# A nanobody against a parrot interleukin-1 family protein

The target is interleukin-1 family member 10-like isoform X1 from Psittacidae, possibly one domain of it: MRDVDHKSLYLRDGRLVAGHLQGANAAREEEVFWVPNRAFAPARLPLVMGIQNGSRCLASAPGPRPSLSLQDADIRELPRAGAASAAFTFFRSYRAGLWRFESAANPGWFLCTSARGHQPLGLSRCPDASTRLDFYFSAAECPEPGAGDRDPPIGHRDLPPADPR

The starting binder is a 113-residue nanobody: QVQLVESGGGLVQPGRSLRLSCAASGYIFRGLTNAWYRQAPGKQRELVASINYRGSTKYADSVKGRFTISRDNGKNTVYLQMNSLKPEDTAVYYCNVPYNFYWGQGTQVTVSS

Computed backbone of the complex, before any changes:
């Protein structure tokens, strides 16, 4: 998973950061894992996303100024909590080869990166010229044996090599 | 909605023990970190103990060796065993799942002669 500027996502100080990784630093890029969340309407393409085999999941609590965090969580257990998993759920929308991710717990707030390199991922409701809402995202199924569900493939990286910018 | 209900608080003498319980609705505990926080009058809320979904625990220095966090995923319940209680342990104790997302209403613990 990379943003529209081909920035790689990597872990720094407990947060996902978007930036261009060069040379040996390219190995720092995190693979993003996901599972569908069937507690929410299928037409909204609901999912839970995480890194490190889904052991750390993206989350945002409901609130007037929501923030993005990584939570120590089991990605496969979160959909089983039903509507209580809203803080870990994002709705996907597709346009012209790119994806946007809306927080289910915070309607109108979207996953974003900064045009400035090496900044943490966040949430935005009112994007400006410095905000990126669009991502390259490839669906692939999670390798978990119990995933005999009719899910879409669980996403992980299969994008072209990063832009060296 | 996730609802958390704390119980087991009360008034006790120094050196005694209490066991706090936090019951949650739904499956949310199984895949998440659970924590106990406390807030004394005029102080900021502080972390007391946490247990992650793998069972790894962390404690505030002020309670190490006296307090034990545990979890029963089958009952959706998190416990705090508080031994050798001191007057400085007097606070409202809050259950949290995860971190700052879901909070209980709190249970009062008062340690006084």
């Amino acid at each position: 998973m990379r943003d529209v500027d081909h920035k790689s996502l990597y872990l720094r100080d407990g947060r996902l950061v978007a930036g261009h990784l060069q040379g040996a630093n390219a190995a720092r890029e995190e693979e993003v894992f996901w599972v569908p969340n069937r507690a929410f309407a299928p037409a909204r393409l609901p999912l839970v996303m995480g890194i490190q085999n889904g052991s750390r999941c993206l989350a945002s609590a409901p609130g007037p100024r929501p923030s993005l965090s990584l939570q120590d969580a089991d990605i496969r257990e979160l959909p089983r909590a039903g509507a209580a998993s809203a803080a870990f759920t994002f709705f996907r929308s597709y346009r012209a080869g790119l994806w946007r991710f809306e927080s289910a717990a915070n309607p109108g707030w979207f996953l974003c990166t900064s045009a400035r390199g090496h900044q943490p991922l966040g949430l935005s409701r009112c994007p400006d010229a410095s905000t990126r809402l669009d991502f390259y995202f490839s669906a692939a199924e999670c390798p978990e044996p119990g995933a005999g569900d009719r899910d879409p493939p669980i996403g992980h990286r299969d994008l072209p090599p990063a832009d060296p910018r | 909605q996730v609802q958390l209900v704390e119980s087991g608080g009360g008034l006790v003498q120094p050196g005694r023990s209490l066991r706090l319980s936090c019951a949650a609705s739904g499956y949310i505990f199984r895949g998440l970190t659970n924590a106990w926080y406390r807030q004394a009058p005029g102080k900021q809320r502080e972390l007391v103990a946490s247990i992650n979904y793998r069972g790894s625990t962390k404690y505030a220095d002020s309670v190490k060796g006296r307090f034990t966090i545990s979890r029963d995923n089958g009952k959706n319940t998190v416990y705090l065993q508080m031994n050798s209680l001191k007057p400085e342990d007097t606070a409202v104790y809050y259950c949290n799942v995860p971190y700052n997302f879901y909070w209980g209403q709190g249970t009062q613990v008062t340690v006084s002669s």

The site on the target has a helical part, where Leu78, Phe88 and several alanines offer nonpolar surface beside the charged Glu77 and Arg80. Next to it lie a polar stretch from Gln71 to Asp74, Ser55, and the segment from Ala59 to Pro62. The nanobody approaches with all three CDR loops.

All structures are computed, and the effect of each swap is inferred from a model's assessment of the interface, not measured. Numbering is sequential along each chain and follows no antibody scheme. Each variant is built on and compared with the reference, the best design so far.

## 1. Y27W+Y53W

This variant comes out ahead of the starting design in the prediction. In CDR1, Tyr27 lies against the target's Arg80, whereas Trp27 rests on Ala84. In CDR2, Trp53 keeps the tyrosine's contacts with the target's Ser55, Asp72, Ala73 and Asp74, and adds hydrogen bonds to Asp72 and the Ala73 backbone. The binder's Thr33 also gains a hydrogen bond to Asp72.

An indole offers a broad face and an NH donor, which plausibly suits this acidic stretch, though either swap could account for the gain. Both are carried into the new reference.

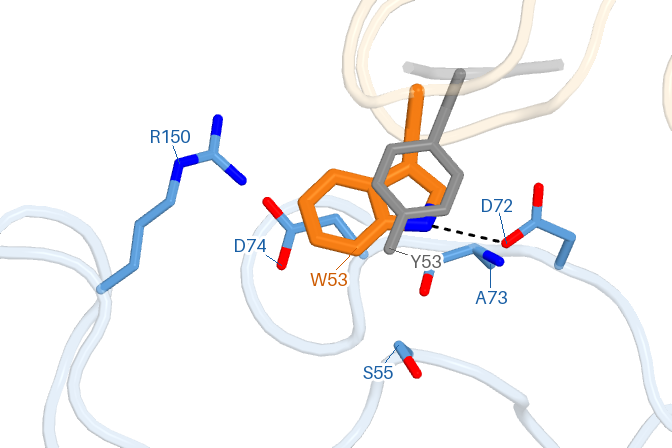
Y53W beside the target's Ser55, Asp72, Ala73 and Asp74, with the old side chain gray, the new one orange and target residues blue. The close-ups each come from a single predicted structure, whose polar contacts are dashed; the text counts only contacts that most of the models share.

## 2. L32Y+P98E

By the model, this pair is far less likely to bind. In the reference, CDR1's Leu32 nestles against the target's Ala73, Leu78 and Phe88, while CDR3's Pro98 meets Gln71 and Phe88. The variant cannot be placed reliably, so its contacts are unknown. A bulkier, hydroxyl-bearing ring and a carboxylate may both be awkward near this nonpolar patch. Neither swap is kept.

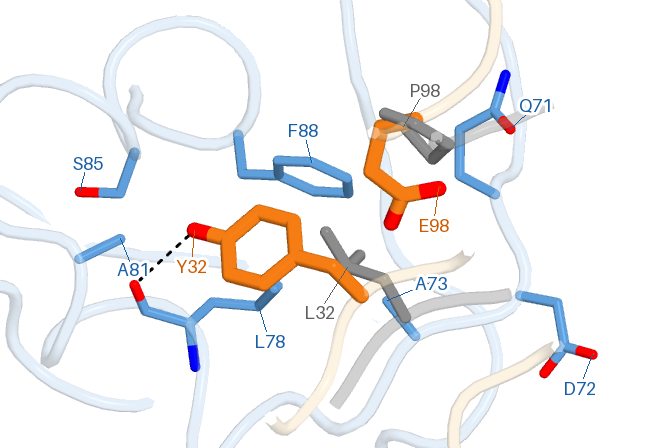
L32Y+P98E with the target's Gln71, Ala73, Leu78 and Phe88.

## 3. I28F+R30K

The prediction puts this variant far ahead. In CDR1, Ile28 has no lasting contact with the target, but Phe28 settles among its Leu78, Ala81, Ala84 and Phe88. Lys30 keeps the arginine's contact with the target's Glu77 and adds a salt bridge to it, while remaining near the like charge of Arg80. The binder's Leu32 gives up its contact with Leu78.

Small alanine side chains probably leave room for a ring to lie against the helical surface. Both this burial and the ion pair could contribute, and their shares are not separated. The variant becomes the reference, now carrying Trp27, Phe28, Lys30 and Trp53.

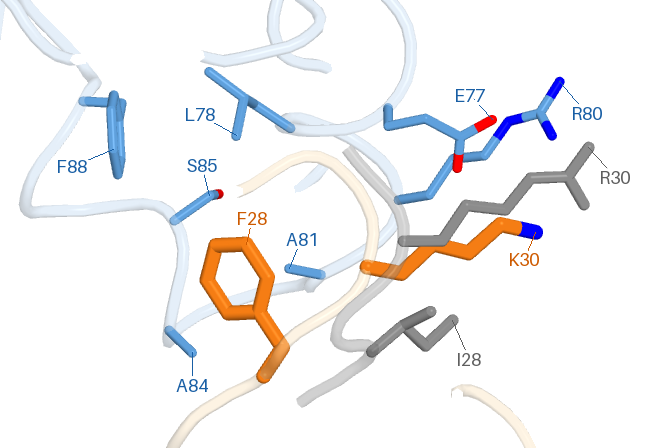
I28F+R30K with the target's Glu77, Leu78, Arg80, Ala81, Ala84 and Phe88.

## 4. P98N+Y102V

These CDR3 swaps fall well behind in the prediction. Asn98 touches the target's Gln71, as proline does, and adds hydrogen bonds to it and to the Asp72 backbone. Tyr102 only grazes the target's Ala61 and Pro62, and Val102 makes no persistent contact. Elsewhere the binder's Phe101 reaches Phe88, but the hydrogen bonds from Thr33 to Asp72 and from the Tyr99 backbone to Gln71 disappear.

The new polar contacts thus come with the loss of existing ones, and removing proline may also loosen the loop. The reference stands.

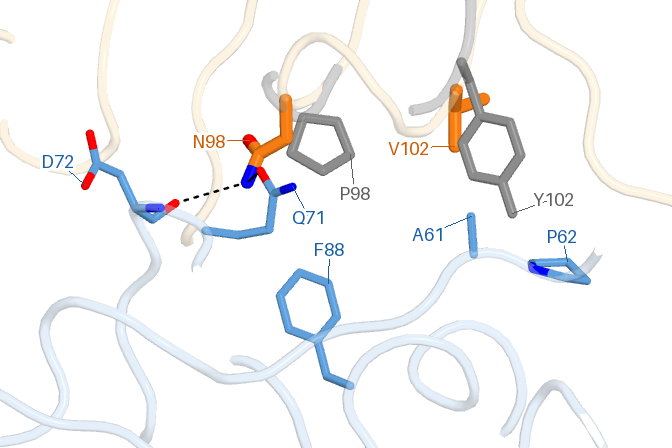
P98N+Y102V with the target's Ala61, Pro62, Gln71 and Asp72.

## 5. G26P+F101K

The model rates this variant much less likely to bind. Gly26, at the start of CDR1, skims the target's Ala84, and Pro26 has no regular contact. In CDR3, Phe101 covers the target's Ala59, Ser60, Ala61 and Gln71, whereas Lys101 merely brushes Pro62. The binder's Trp27 leaves Ala87 and Phe88, and Phe28 leaves Leu78, with Tyr99 and Leu32 taking up those places.

A flexible, charged chain is probably a poor substitute for a ring on this uncharged surface, although Pro26 could also distort CDR1. Both swaps are dropped.

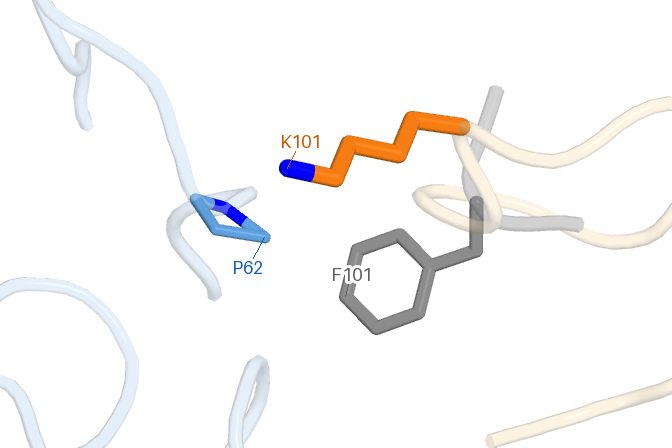
F101K near the target's Pro62, with the old binder laid onto the new pose.

## 6. F28Y+Y99F

Here the variant comes out far behind in the prediction, and the pose shifts. Tyr28 leaves the nonpolar patch that Phe28 occupies and lies against the target's Arg80. In CDR3, Phe99 touches the target's Gln71 but lacks the backbone hydrogen bond that Tyr99 makes to it. The binder's Trp27 trades Ala87 for Ala81 and Ser85, Thr33 loses its bond to Asp72, and Pro98 parts from Gln71.

Burying a hydroxyl without a partner is costly, which may explain why Tyr28 moves, but Phe99 may share responsibility. The reference is unchanged.

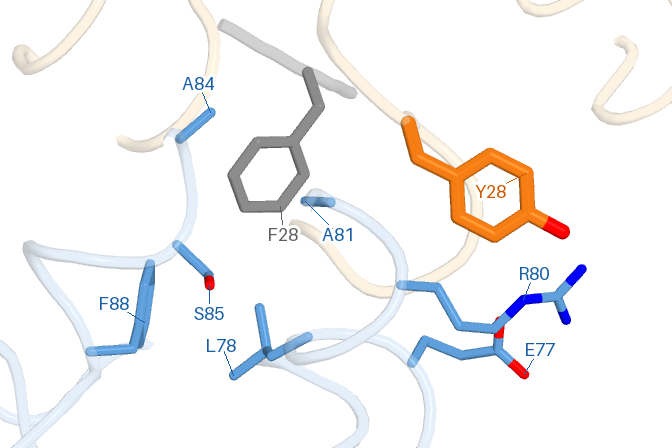
F28Y with the target's Leu78, Arg80, Ala81, Ala84 and Phe88.

## 7. F28P+Y99F

This combination is also far less likely to bind, by the model. Of the target residues under Phe28, Pro28 reaches only Ala81. Phe99 again touches Gln71 without the backbone hydrogen bond. The binder's Phe101 moves from Ala59 and Gln71 to Ala87, which Trp27 vacates, and Thr33 gains a bond to the Asp72 backbone.

Proline seems too small to fill the ring's place. Because this variant and the previous one share Y99F, neither isolates position 28. The swaps are discarded.

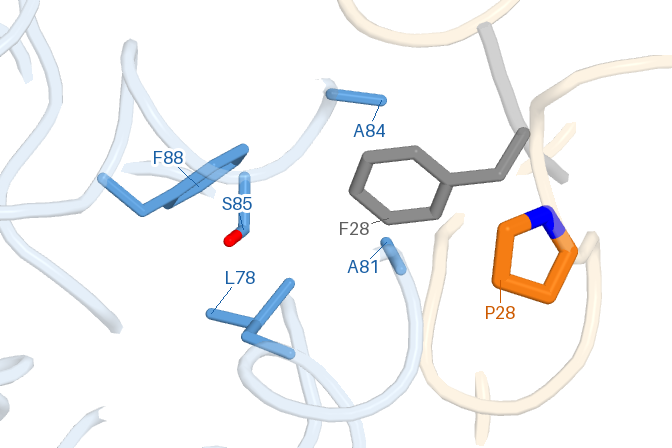
F28P with the target's Leu78, Ala81, Ala84 and Phe88.

## 8. G26R+T33S

The prediction places these CDR1 swaps a long way behind. Arg26 grazes the target's Ala84 just as glycine does, and Ser33 preserves the threonine's hydrogen bond to Asp72. Nearby, the binder's Trp27 loses Ala87 and Phe28 loses Leu78.

The contacts at the swapped positions do not explain so large a drop. Both replacements of Gly26 coincide with reduced contact by these rings, so glycine may help shape the loop. The reference remains.

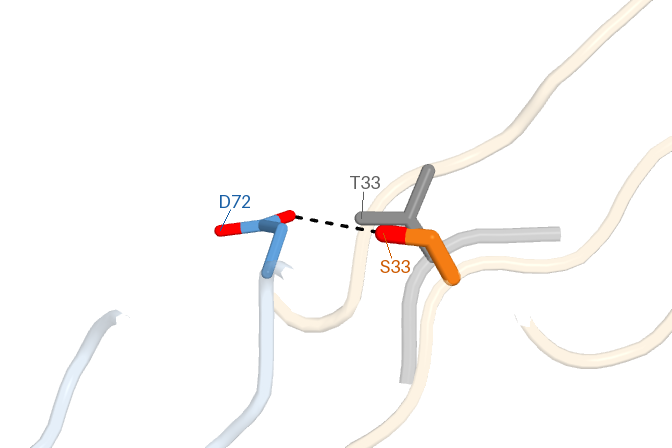
T33S beside the target's Asp72.

## 9. F28V+W53R

Binding becomes much less likely in the model, which finds no dependable pose. The swaps remove both the Phe28 ring from the target's helical patch and the Trp53 indole from Ser55 and the Asp72 to Asp74 stretch. Valine is probably too short, in keeping with the original isoleucine's lack of contact. Arginine complements aspartate in charge but may not reproduce the indole's fit. Neither is retained.

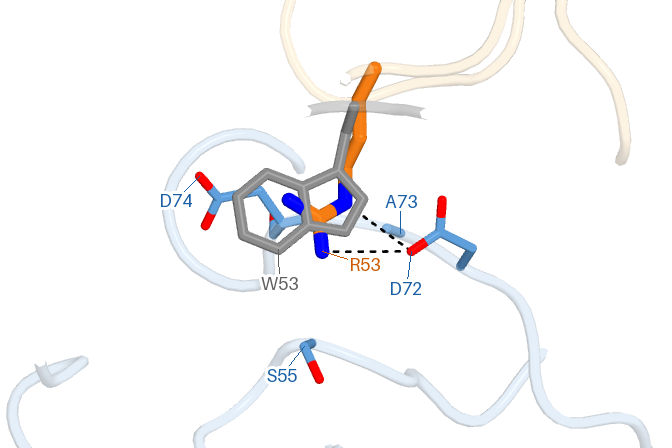
W53R with the target's Ser55, Asp72, Ala73 and Asp74.

## 10. W27M+G31I

This CDR1 pair trails the reference by a wide margin in the prediction and yields no trustworthy pose. In the reference, Trp27 spreads over the target's Ala84, Ala87 and Phe88, and Gly31 forms a backbone-to-backbone hydrogen bond with Asp74. Methionine lacks the broad ring, and a branched side chain at position 31 may obstruct the close approach of the main chains. Both swaps are set aside.

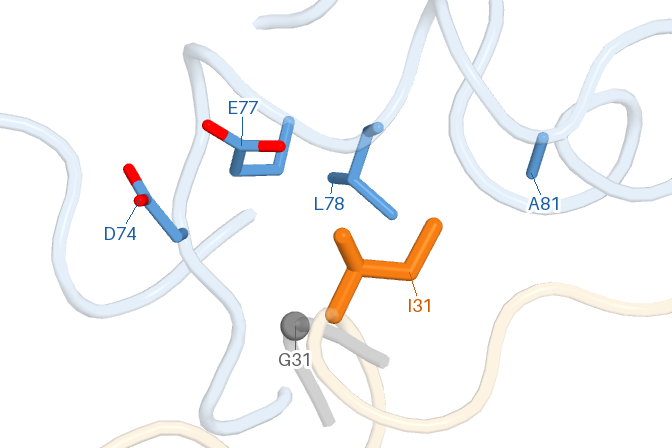
G31I with the target's Asp74, Glu77, Leu78 and Ala81.

## 11. G31R+Y99S

By the model, the variant is far less likely to bind, and its placement is uncertain. Both original residues hydrogen-bond through their backbones, Gly31 to the target's Asp74 and Tyr99 to Gln71. Such bonds can still depend on the side chain, which influences loop shape and spacing. Arginine may be too bulky at position 31 despite the acidic neighbors, and serine may support CDR3 less well than tyrosine. The reference holds.

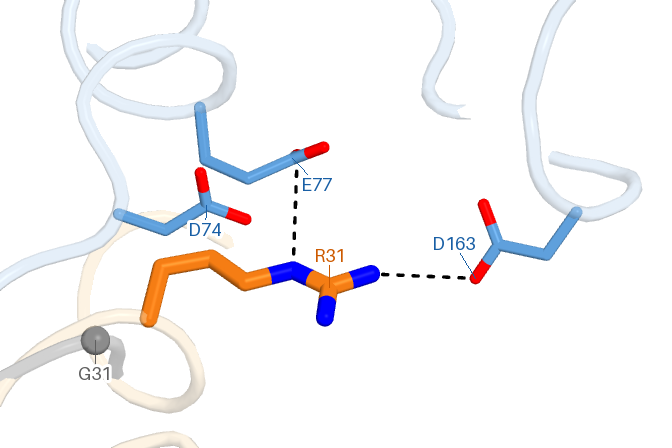
G31R with the target's Asp74 and Glu77.

## 12. G31Y+W53K

The outcome is a large predicted setback, again without a reliable pose. Both swaps affect residues that meet the target's Asp74: Gly31 through its backbone and Trp53 through packing. Tyrosine may crowd the former contact, while lysine cannot supply the flat face of the latter. As with arginine at position 53, adding positive charge near the aspartates does not rescue the pair, which is not carried forward.

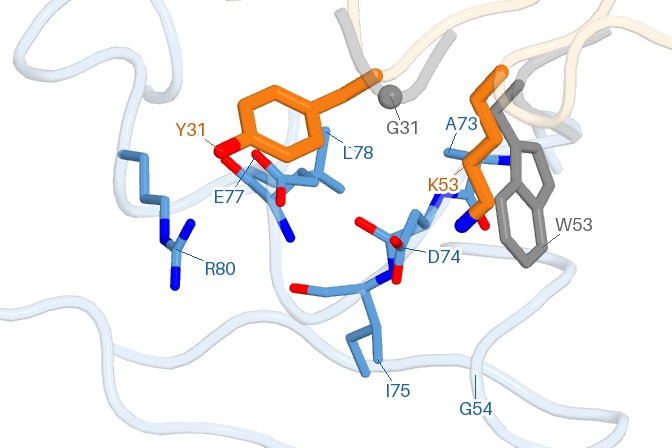
G31Y+W53K laid onto the earlier design's pose, with the target's Ala73, Asp74, Ile75 and Glu77.

## 13. P98L+Y99N

This CDR3 variant comes out far behind in the prediction. Leu98 keeps the proline's contact with the target's Gln71, adds a backbone hydrogen bond to it and reaches Phe88. Asn99 retains the tyrosine's backbone bond to Gln71, and the binder's Thr33 gains bonds to the Asp72 backbone. However, Trp27 loses Ala87 and Phe101 loses Gln71.

These mixed changes do not readily account for the size of the loss. Proline's rigidity or tyrosine's bulk may matter in ways that contacts do not show. The reference stays.

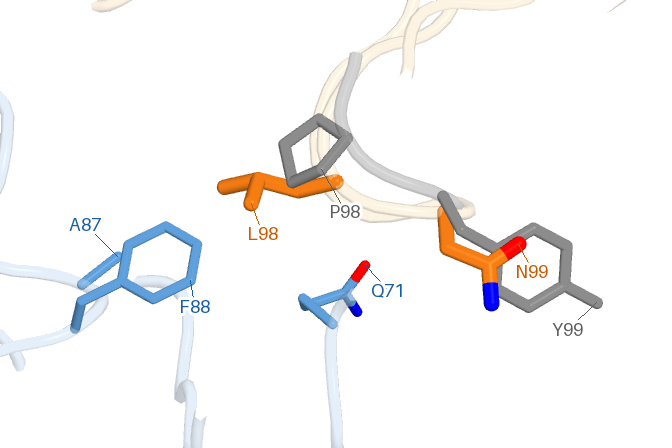
P98L+Y99N with the target's Gln71, Ala87 and Phe88.

## 14. K30L+L32M

The model finds this CDR1 pair much less likely to bind and cannot settle on a pose. Leucine at position 30 cannot form the lysine's salt bridge to the target's Glu77, though it also removes the like charge near Arg80. Methionine stays nonpolar but may fit against the target's Phe88 less snugly than branched Leu32. Either swap could be responsible, and neither is kept.

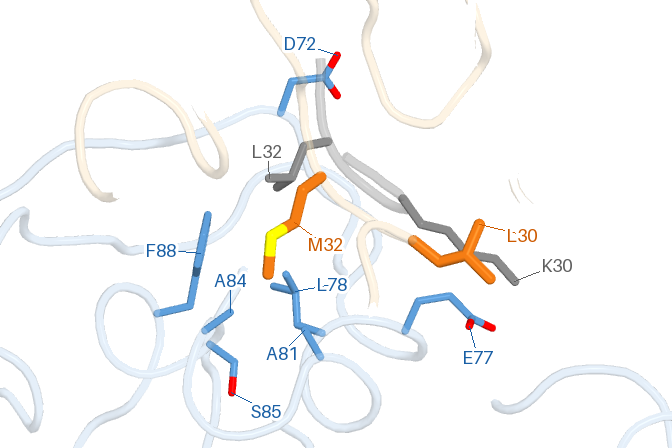
K30L+L32M with the target's Glu77, Leu78 and Phe88.

## 15. N52G+P98L

In the prediction, this variant lands far behind. CDR2's Asn52 lightly touches the target's Asp72, and Gly52 has no sustained contact. Leu98 lies against the target's Phe88, whereas Pro98 meets Gln71. The binder's Trp27, Phe28 and Leu32 lose Ala87, Ala84 and Phe88 respectively, while Phe101 gains Ala87 and Thr33 bonds to the Asp72 backbone.

Both Leu98 variants reach Phe88 while CDR1 loses packing, suggesting that the loops compete for space. Glycine may also loosen CDR2. The swaps are not adopted.

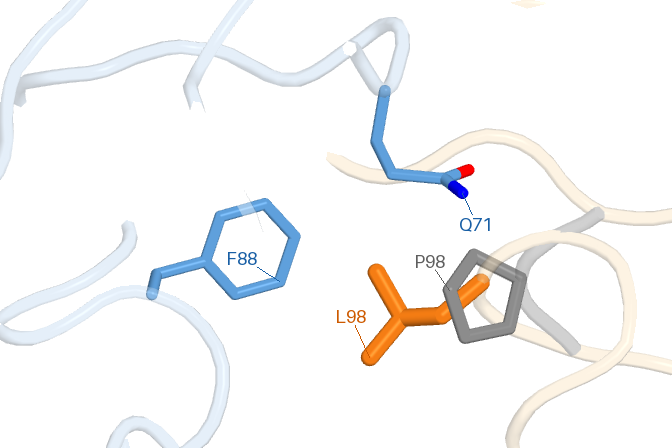
P98L with the target's Gln71 and Phe88.

## The resulting design

The best design overall is variant 3, which carries Y27W+I28F+R30K+Y53W. It comes out far ahead of the start in the prediction, with a confidently modelled interface.

Its sequence is: QVQLVESGGGLVQPGRSLRLSCAASGWFFKGLTNAWYRQAPGKQRELVASINWRGSTKYADSVKGRFTISRDNGKNTVYLQMNSLKPEDTAVYYCNVPYNFYWGQGTQVTVSS

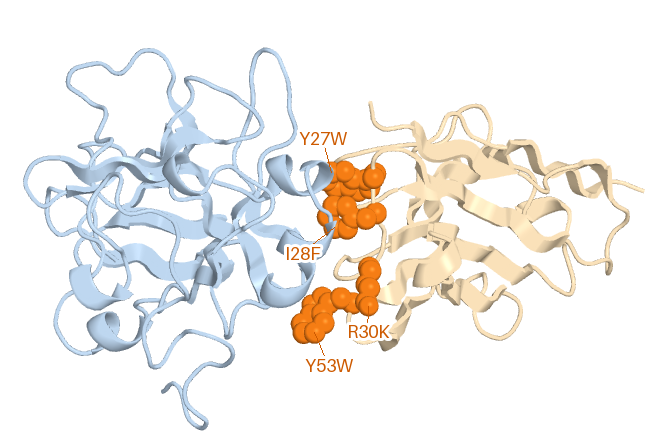
The whole final complex, with the target pale blue, the binder pale orange and the side chains that differ from the start as orange spheres.

## What the target wants from a binder

Every variant changes two residues, so preferences at single positions remain inferences. On the target's helical surface, the predictions favor nonpolar bulk from CDR1: Trp27 over Ala84, Ala87 and Phe88, Phe28 among Leu78, Ala81, Ala84 and Phe88, and Leu32 against Phe88. At its edge, they favor Lys30 paired with the target's Glu77.

Along the target's Gln71 to Asp74 stretch, they favor a close fit with hydrogen bonds. The binder's Gly31 allows a backbone approach to Asp74, Thr33 bonds to Asp72, and Trp53 combines a broad face with polar contacts. In CDR3, Pro98 and Tyr99 meet the target's Gln71, while the Phe101 ring covers Ala59 to Ala61.

The predictions disfavor variants that replace Gly26, Gly31, Pro98 or Tyr99, shrink or hydroxylate Phe28, or put a charged chain in place of Trp53 or Phe101. They also give little reason to pursue extra hydrogen bonds or opposite charges at the expense of the existing fit.